# Mutating a minibinder against a ChrR-like cupin domain

The target, a ChrR-like cupin domain-containing protein from a Planctomycetota bacterium: MDLPDVDWKTTSWPGVRLAFLADRDDGSACVLIDMAPGVSYPEHRHRGVEEVLVVRGSYSDDGGEHLAGSFQRNEADTSHHPVAGPDGALLLAWSDQGIEVLEDSAPTADSVAGAADGE

The starting design, a 71-residue minibinder: QNFDVEVQQSIGLSIEETIIDLEKFAKRLKEILKDAKKKYKKSKKKKLFELIEILIELIEYIIEILKQLKQ

A model of the two together, with the target as the first chain:
């Protein structure tokens, strides 16, 4: 299965990579999110509307399991804690105003753009 | 890999609401692509164009399926 050949940025969250397709002056962004199998995206609160299309794989949260082809709208001030399914998740997201990561005991909040050479 | 043939209505959204949101998403991607084409500079930008085009096609395919389910 081929990942898109774009400018993937590693994050401080193990197994999560981001590719910004656009970052607009009004604070909105369009992002691809690549999550390895079983990996968590940190629990976060949405500052504006977030729209997510599952391009490949799956993820789950309190709303259930979201398979490829599914679409979710997360309203401002909601939060969730996505976990990628057994085949990982490739997500296409539109975010109006970004997110606020929620620290719930800070398991690994100390890396931002650390090299992913450990893969 | 085919992007899945199974279309799922998201929890909390009707099929109509999902179609509207996806149409807006596709329009935003088309605007992103148009802006990128005005600023083409390097071969890496060609791969980005191809990716955005594929994503637009995927969204439009999903919209078509949803419209058939709505009828």
């Amino acid at each position: 299965m081929d990942l898109p050949d774009v400018d993937w940025k590693t994050t401080s969250w193990p197994g999560v990579r981001l590719a910004f397709l656009a970052d607009r002056d009004d604070g909105s962004a369009c992002v691809l999110i690549d999550m390895a199998p079983g990996v968590s995206y940190p629990e976060h609160r949405h500052r504006g509307v977030e729209e997510v299309l599952v391009v490949r794989g799956s993820y789950s949260d309190d709303g259930g399991e979201h398979l490829a082809g599914s679409f979710q709208r997360n309203e401002a001030d909601t939060s969730h804690h996505p976990v990628a399914g057994p085949d990982g998740a490739l997500l296409l997201a539109w975010s109006d105003q970004g997110i606020e990561v929620l620290e719930d005991s800070a398991p690994t909040a100390d890396s931002v753009a650390g090299a992913a050479d450990g893969e | 890999q085919n992007f899945d043939v199974e279309v799922q209505q998201s929890i909390g959204l009707s099929i109509e609401e999902t179609i509207i949101d996806l149409e807006k998403f596709a329009k935003r991607l088309k605007e992103i692509l148009k802006d990128a084409k005005k600023k083409y500079k390097k071969s890496k930008k060609k791969k980005l164009f191809e990716l955005i085009e594929i994503l637009i096609e995927l969204i439009e395919y999903i919209i078509e399926i949803l419209k058939q389910l709505k009828q």

The site was a largely hydrophobic face of the target's strands, including L21, C30, L32, L53, V55, F71, L92 and W94. It also held the charged R24, E51 and R73, and was flanked by the target's N-terminal loop and the loop residue A68. The binder laid two helices and its own N-terminal loop against this surface.

All structures and changes in binding were computed, not measured in the lab. Each candidate was made from the working design, the best so far, and compared with it.

## F3H, Q8Y, F25A and E31D

F3H, Q8Y, F25A and E31D together made a poorer predicted binder, so the starting design stayed. On helix 1, F25 had packed against target C30, E51, L92, A93 and W94, whereas alanine reached only W94. In the binder's loop, H3 lost the phenylalanine's contacts with target A68 and G69. Y8 made no steady contact, and D31 only grazed target R24. Removing the large ring at 25 was a plausible cause, though it was not tested alone.

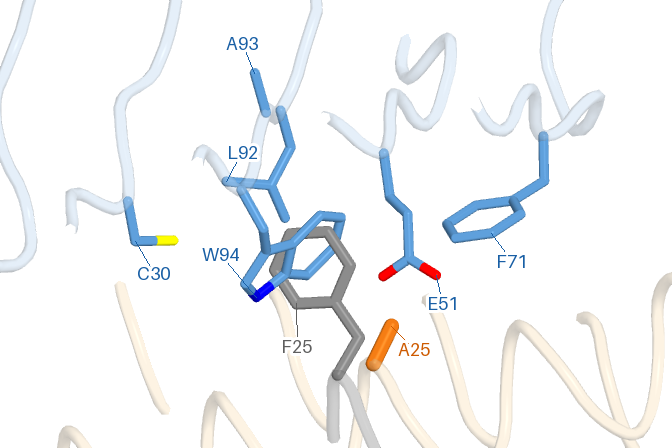
F25A beside target C30, E51, F71, L92, A93 and W94, with the old side chain gray, the new one orange and target residues blue. Throughout, dashed lines are the polar contacts of just the one model drawn; the description keeps to bonds found in a majority of the models.

## L48F

L48F gave a better predicted binder and became the working design. Both leucine and phenylalanine at this helix 2 position packed against target L21. With the partner unchanged, the gain probably came from the broader ring covering that hydrophobic side chain more fully.

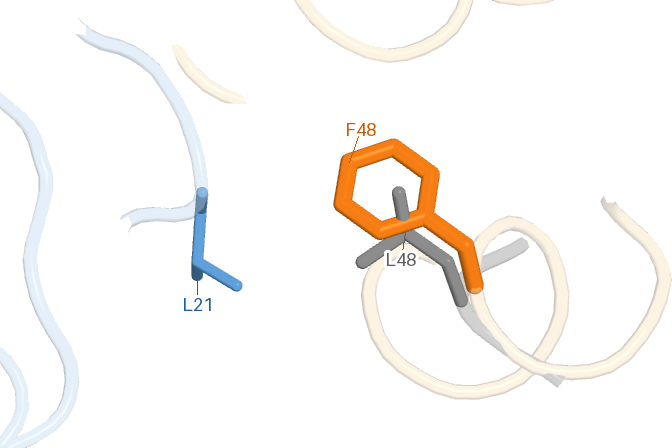
L48F next to target L21.

## K38R

With K38R, the candidate was neither a better nor a poorer predicted binder, and it was not kept. This helix 1 position made no steady target contact with either residue, and the swap preserved the positive charge.

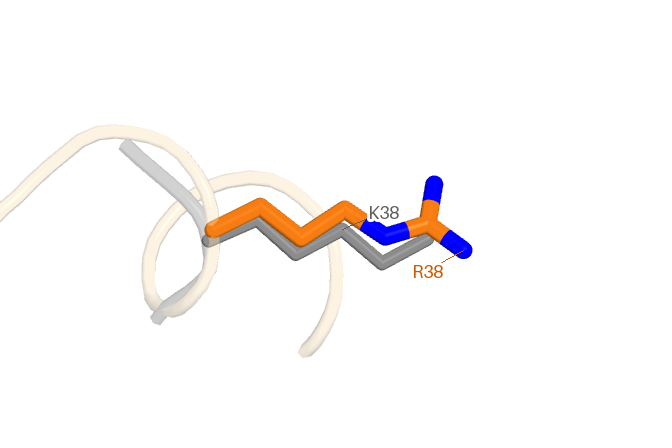
K38R, with no target residue close enough to be drawn.

## D4N, I11P, I20K and D21Y

Combining D4N, I11P, I20K and D21Y produced a better predicted binder, and all four were carried forward. On helix 1, D21 had packed on target F71 and formed a salt bridge with R73, but it also sat near the like charge of target E51. Tyrosine packed on both F71 and R73, probably relieving that repulsion.

The other mutated positions made no steady contact before or after. The binder's loop nevertheless gained a hold: V5 packed on target A68 and G69, and E6 formed a backbone hydrogen bond with A68. Binder K47 lost its salt bridge to target D5. No single mutation could be credited.

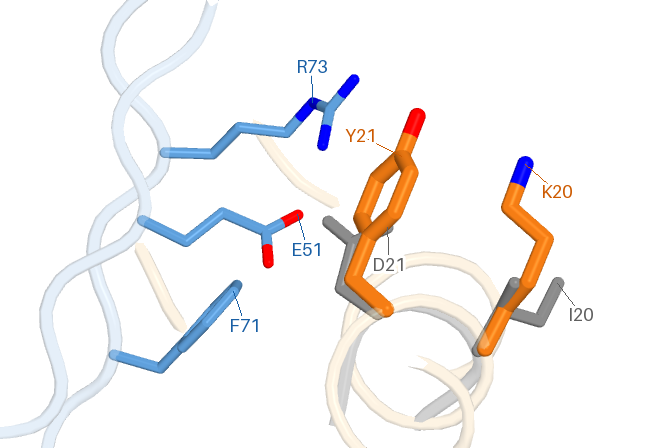
D21Y and I20K, with target E51, F71 and R73.

## E6A, F25W, L58Q and I59V

The candidate carrying E6A, F25W, L58Q and I59V was a far poorer predicted binder and was discarded. W25 reached more of the target and hydrogen-bonded to its E51. On helix 2, however, polar Q58 lost the leucine's packing on target L53 and V55, keeping only M1. V59 brushed target L53 but no longer L92, and A6 lost the backbone bond to target A68. The tryptophan's extra contacts may have come at the expense of the fit around it.

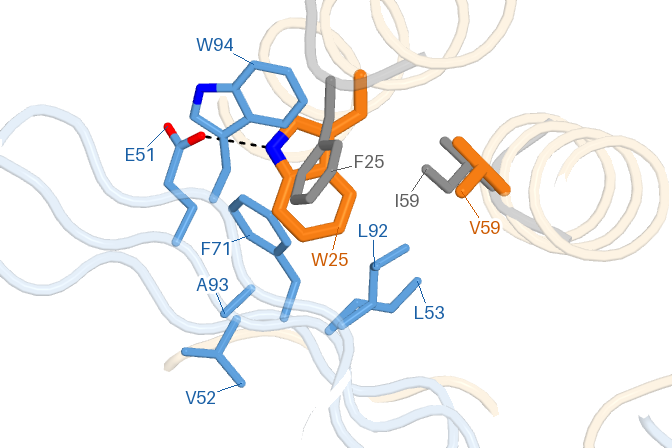
F25W and I59V among target E51, V52, L53, F71, L92, A93 and W94.

## N4A, P11I, K20I and F48L

N4A, P11I, K20I and F48L yielded a poorer predicted binder and were dropped. Leucine at 48 made only glancing contact with target L21, consistent with the earlier advantage of phenylalanine. I11 picked up target G63, while positions 4 and 20 still made no steady contact. Binder V5 also left target A68 and G69, and binder E31 lost a salt bridge with target R24, so position 48 may not have been the whole explanation.

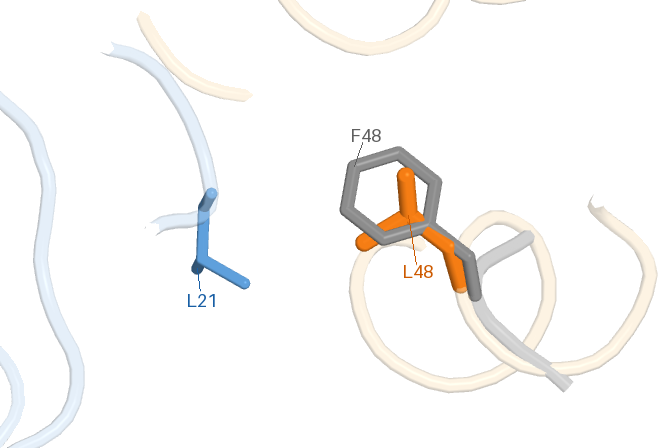
F48L beside target L21.

## L51I

L51I left predicted binding about the same, so leucine was retained. On helix 2, it had packed against target L3, P4, V6 and L32; isoleucine kept only P4 and V6. Meanwhile binder I54 took up target L3, and binder K47 regained its salt bridge with target D5, which may have offset the losses.

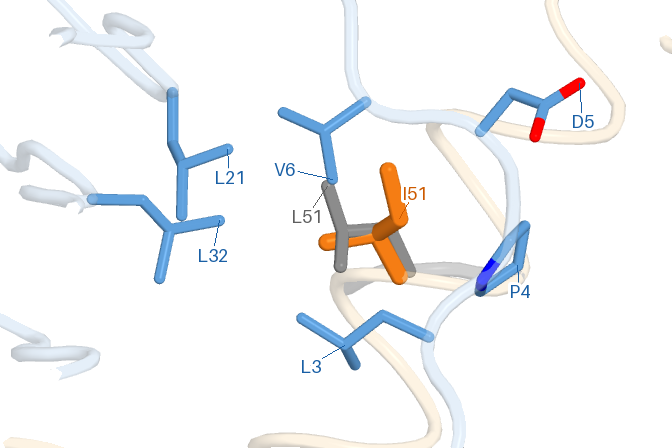
L51I among target L3, P4, D5, V6, L21 and L32.

## K30R, K47N, I62V and L69M

K30R, K47N, I62V and L69M made a better predicted binder, which became the working design. On helix 2, N47 packed on target P4, where lysine had only skimmed P4 and D5. The smaller V62 touched target L53 and G69 more lightly than isoleucine had. Positions 30 and 69 had no steady contact in either form.

Binder N2 gained a backbone hydrogen bond with target M1, and binder I54 moved from target P4 to L3, which binder L51 released. A better fit to the target's N-terminal loop was one possible reason for the gain.

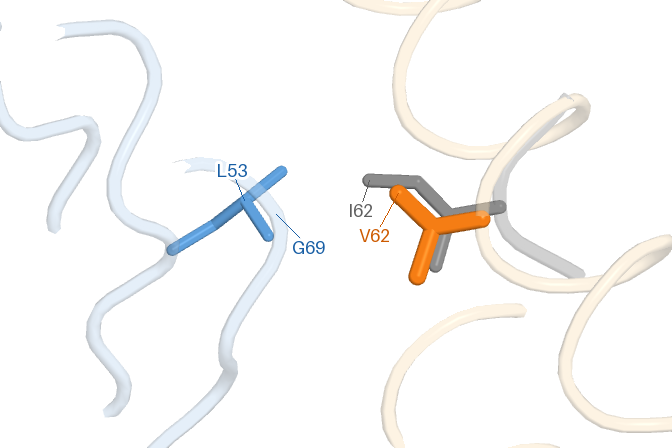
I62V with target L53 and G69.

## F25L, I32W, N47F and I52T

A far poorer predicted binder resulted from F25L, I32W, N47F and I52T, and it was rejected. The complex could not be modelled with confidence, so only the old contacts offered clues. Leucine shrank the central side chain at 25, tryptophan added bulk where I32 had met target A22 and C30, and phenylalanine enlarged the residue against target P4. Threonine brought a hydroxyl to where I52 had packed on target L21. Any of these could have disturbed the fit.

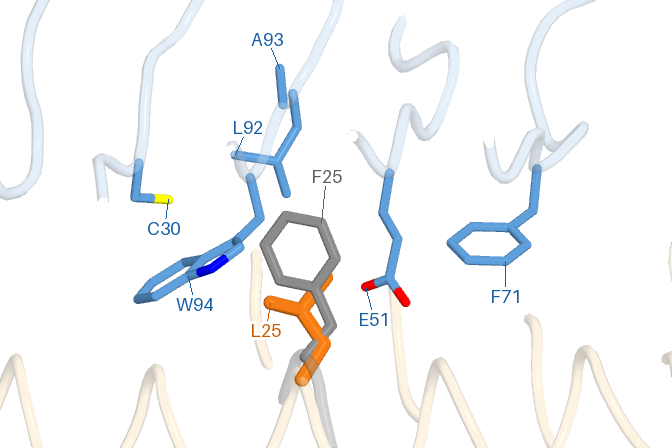
F25L laid onto the earlier design's pose, with target C30, E51, F71, L92, A93 and W94.

## E6N, N47G, V62I and K70L

E6N, N47G, V62I and K70L gave a comparable predicted binder and were not adopted. N6 kept the backbone bond to target A68, a bond that needs no particular side chain, and added packing on L67. I62 restored fuller contact with target L53 and G69, while G47 only grazed target P4 and D5. Position 70 stayed out of contact, and binder N2 lost its bond to target M1. Gains and losses may have cancelled.

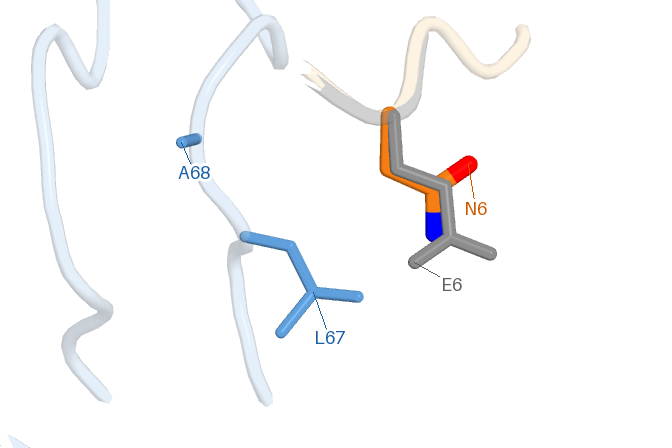
E6N beside target L67 and A68.

## V62G

V62G alone made a far poorer predicted binder, and valine stayed. Its light contacts with target L53 and G69 vanished, as did the bond from binder N2 to target M1 and the salt bridge from binder E31 to target R24. Such light packing hardly explained so large a drop. Glycine also tends to destabilize helices, so it may have loosened helix 2.

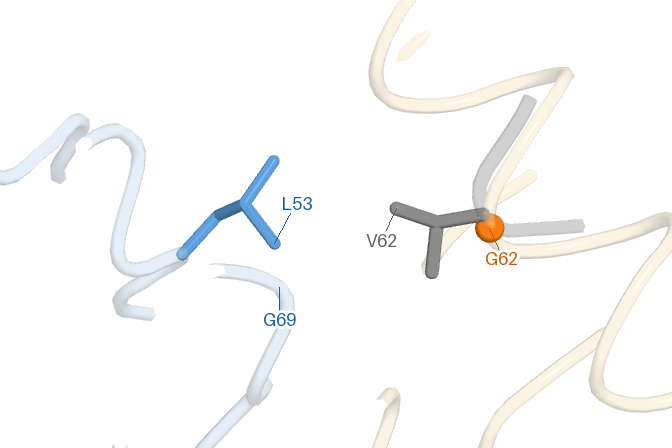
V62G near target L53 and G69.

## L55D

L55D was also a far poorer predicted binder and was set aside. The leucine, in the middle of helix 2, had packed on target L32 and L92; with aspartate, no reliable binding arrangement emerged. Burying a carboxylate between leucines strips away its water without offering a polar partner, which probably explained the result.

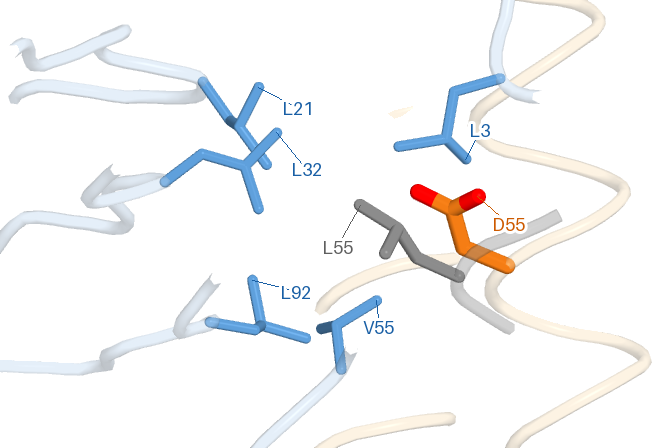
L55D laid onto the earlier design's pose, with target L3, L21, L32, V55 and L92.

## F3M, E6A, Y21G and L55P

Together, F3M, E6A, Y21G and L55P gave a much poorer predicted binder, and none was kept. P55 retained target L92 but lost L32. G21 lost target R73 and scarcely reached F71, while M3 gave up the phenylalanine's contact with target M1. A6 kept the backbone bond to target A68, and binder Q8 gained hydrogen bonds to the target backbone. These apparently could not make up for lost packing and a helix-disrupting residue in each helix.

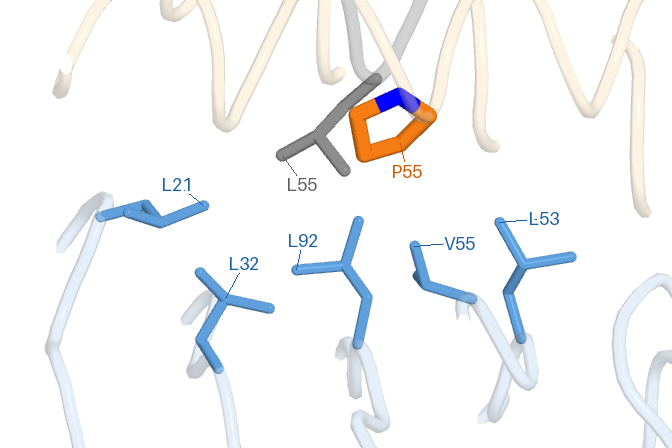
L55P among target L21, L32, L53, V55 and L92.

## Y21D, L29M, I52V and L58W

Y21D, L29M, I52V and L58W left the candidate a far poorer predicted binder, so the working design stood. D21 recovered its salt bridge with target R73, along with its unfavorable proximity to target E51. The shorter V52 lost target L21, while M29 packed on target L92. W58 kept target L53 and V55 and added M1, but the binder's loop lost its backbone bonds to target M1 and A68. The bulky indole may have displaced that loop, though this was not isolated.

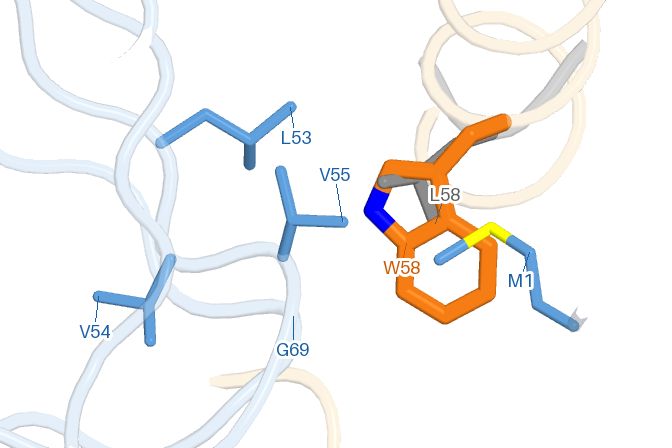
L58W with target M1, L53, V54, V55 and G69.

## N47S, E50Q, I52N and I54S

The helix 2 mutations N47S, E50Q, I52N and I54S produced a far poorer predicted binder and were discarded. S47 traded packing on target P4 for contact with D5, including a hydrogen bond to its backbone. Q50 also lost target P4. N52 only brushed target L21, and S54 lost target L3 and nearly lost M1. Replacing isoleucines with small polar residues probably left these hydrophobic target side chains poorly covered.

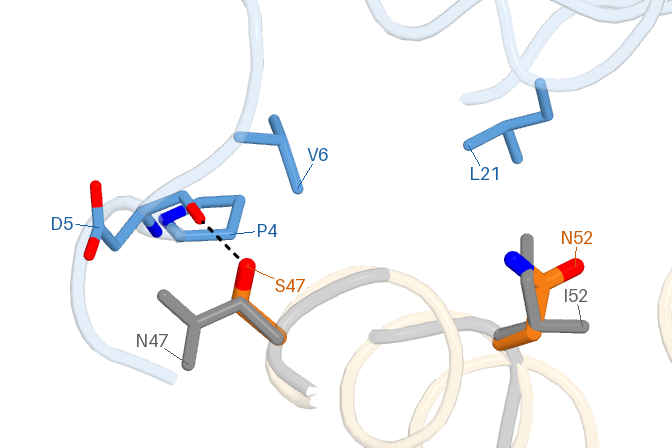
N47S and I52N beside target P4, D5, V6 and L21.

## E6D, Y21M, L22N and L51P

With E6D, Y21M, L22N and L51P, the candidate was a much poorer predicted binder and was not retained. P51 held target V6 but lost P4 and L32, and proline may have distorted helix 2. D6 kept the backbone bond to target A68, and M21 and N22 kept their predecessors' partners. However, binder L13 and T18 both left target F71, and binder K24 came near the like charge of target R73, suggesting wider disruption.

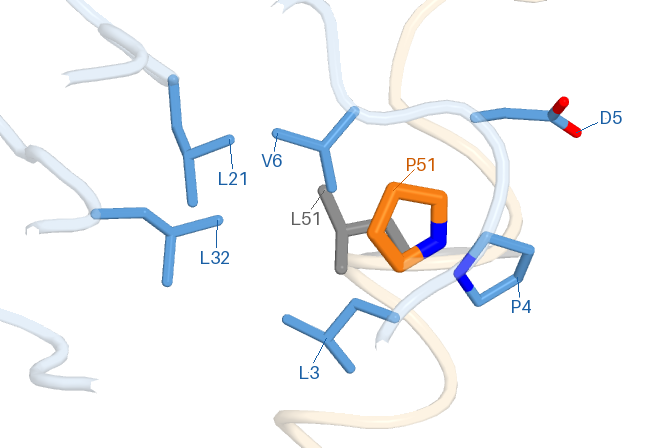
L51P among target L3, P4, D5, V6, L21 and L32.

## F3L, Y21F, R28H and L58F

F3L, Y21F, R28H and L58F made a far poorer predicted binder, leaving the working design unchanged. On helix 1, H28 still packed on target W94 but lost the arginine's salt bridge with target E51, as expected of a shorter, mostly neutral side chain. L3 and F21 kept the same partners. F58 added target M1 to L53 and V55, while binder N2 lost its bond to M1. The missing salt bridge and crowding at 58 were both plausible causes.

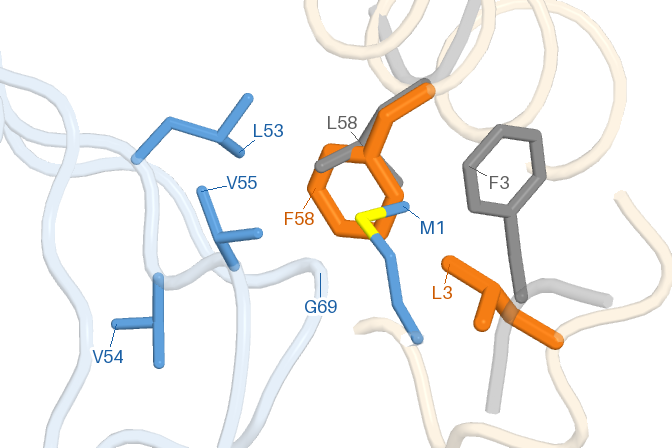
L58F and F3L, with target M1, L53, V54, V55 and G69.

## The best design and what the target wants

The best design overall: QNFNVEVQQSPGLSIEETIKYLEKFAKRLREILKDAKKKYKKSKKKNFFELIEILIELIEYVIEILKQMKQ

It carried D4N, I11P, I20K, D21Y, K30R, K47N, L48F, I62V and L69M. It was a far better predicted binder than the start, with a confidently modelled interface.

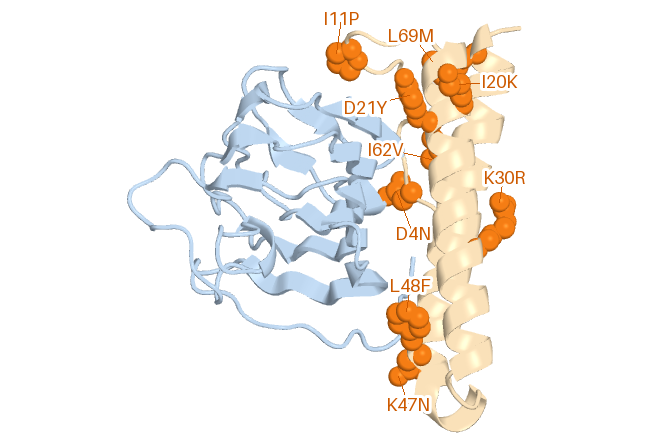
The final complex, with the target pale blue, the binder pale orange and side chains that differ from the start as orange spheres.

The predictions favored broad hydrophobic coverage of the target's strands. On helix 2, the clearest evidence came from single mutations. Position 48 preferred phenylalanine to leucine against target L21, position 55 preferred leucine to aspartate against target L32 and L92, and position 62 needed more than glycine. Position 51 accepted leucine or isoleucine.

Evidence elsewhere came from grouped mutations and was less certain. It favored binder F25 against target C30, L92 and W94, Y21 against target F71 and R73, and R28 paired with target E51. It also favored isoleucines at binder 52 and 54, and leucine at 58, against target L53 and V55, over glutamine or an aromatic ring. The binder's loop added backbone bonds to target M1 and A68.

The predictions disfavored buried charge, an acidic residue near target E51, small polar replacements on the hydrophobic face, and glycine or proline at the helical positions 21, 51, 55 and 62. Added bulk and extra contacts did not by themselves make a better predicted binder.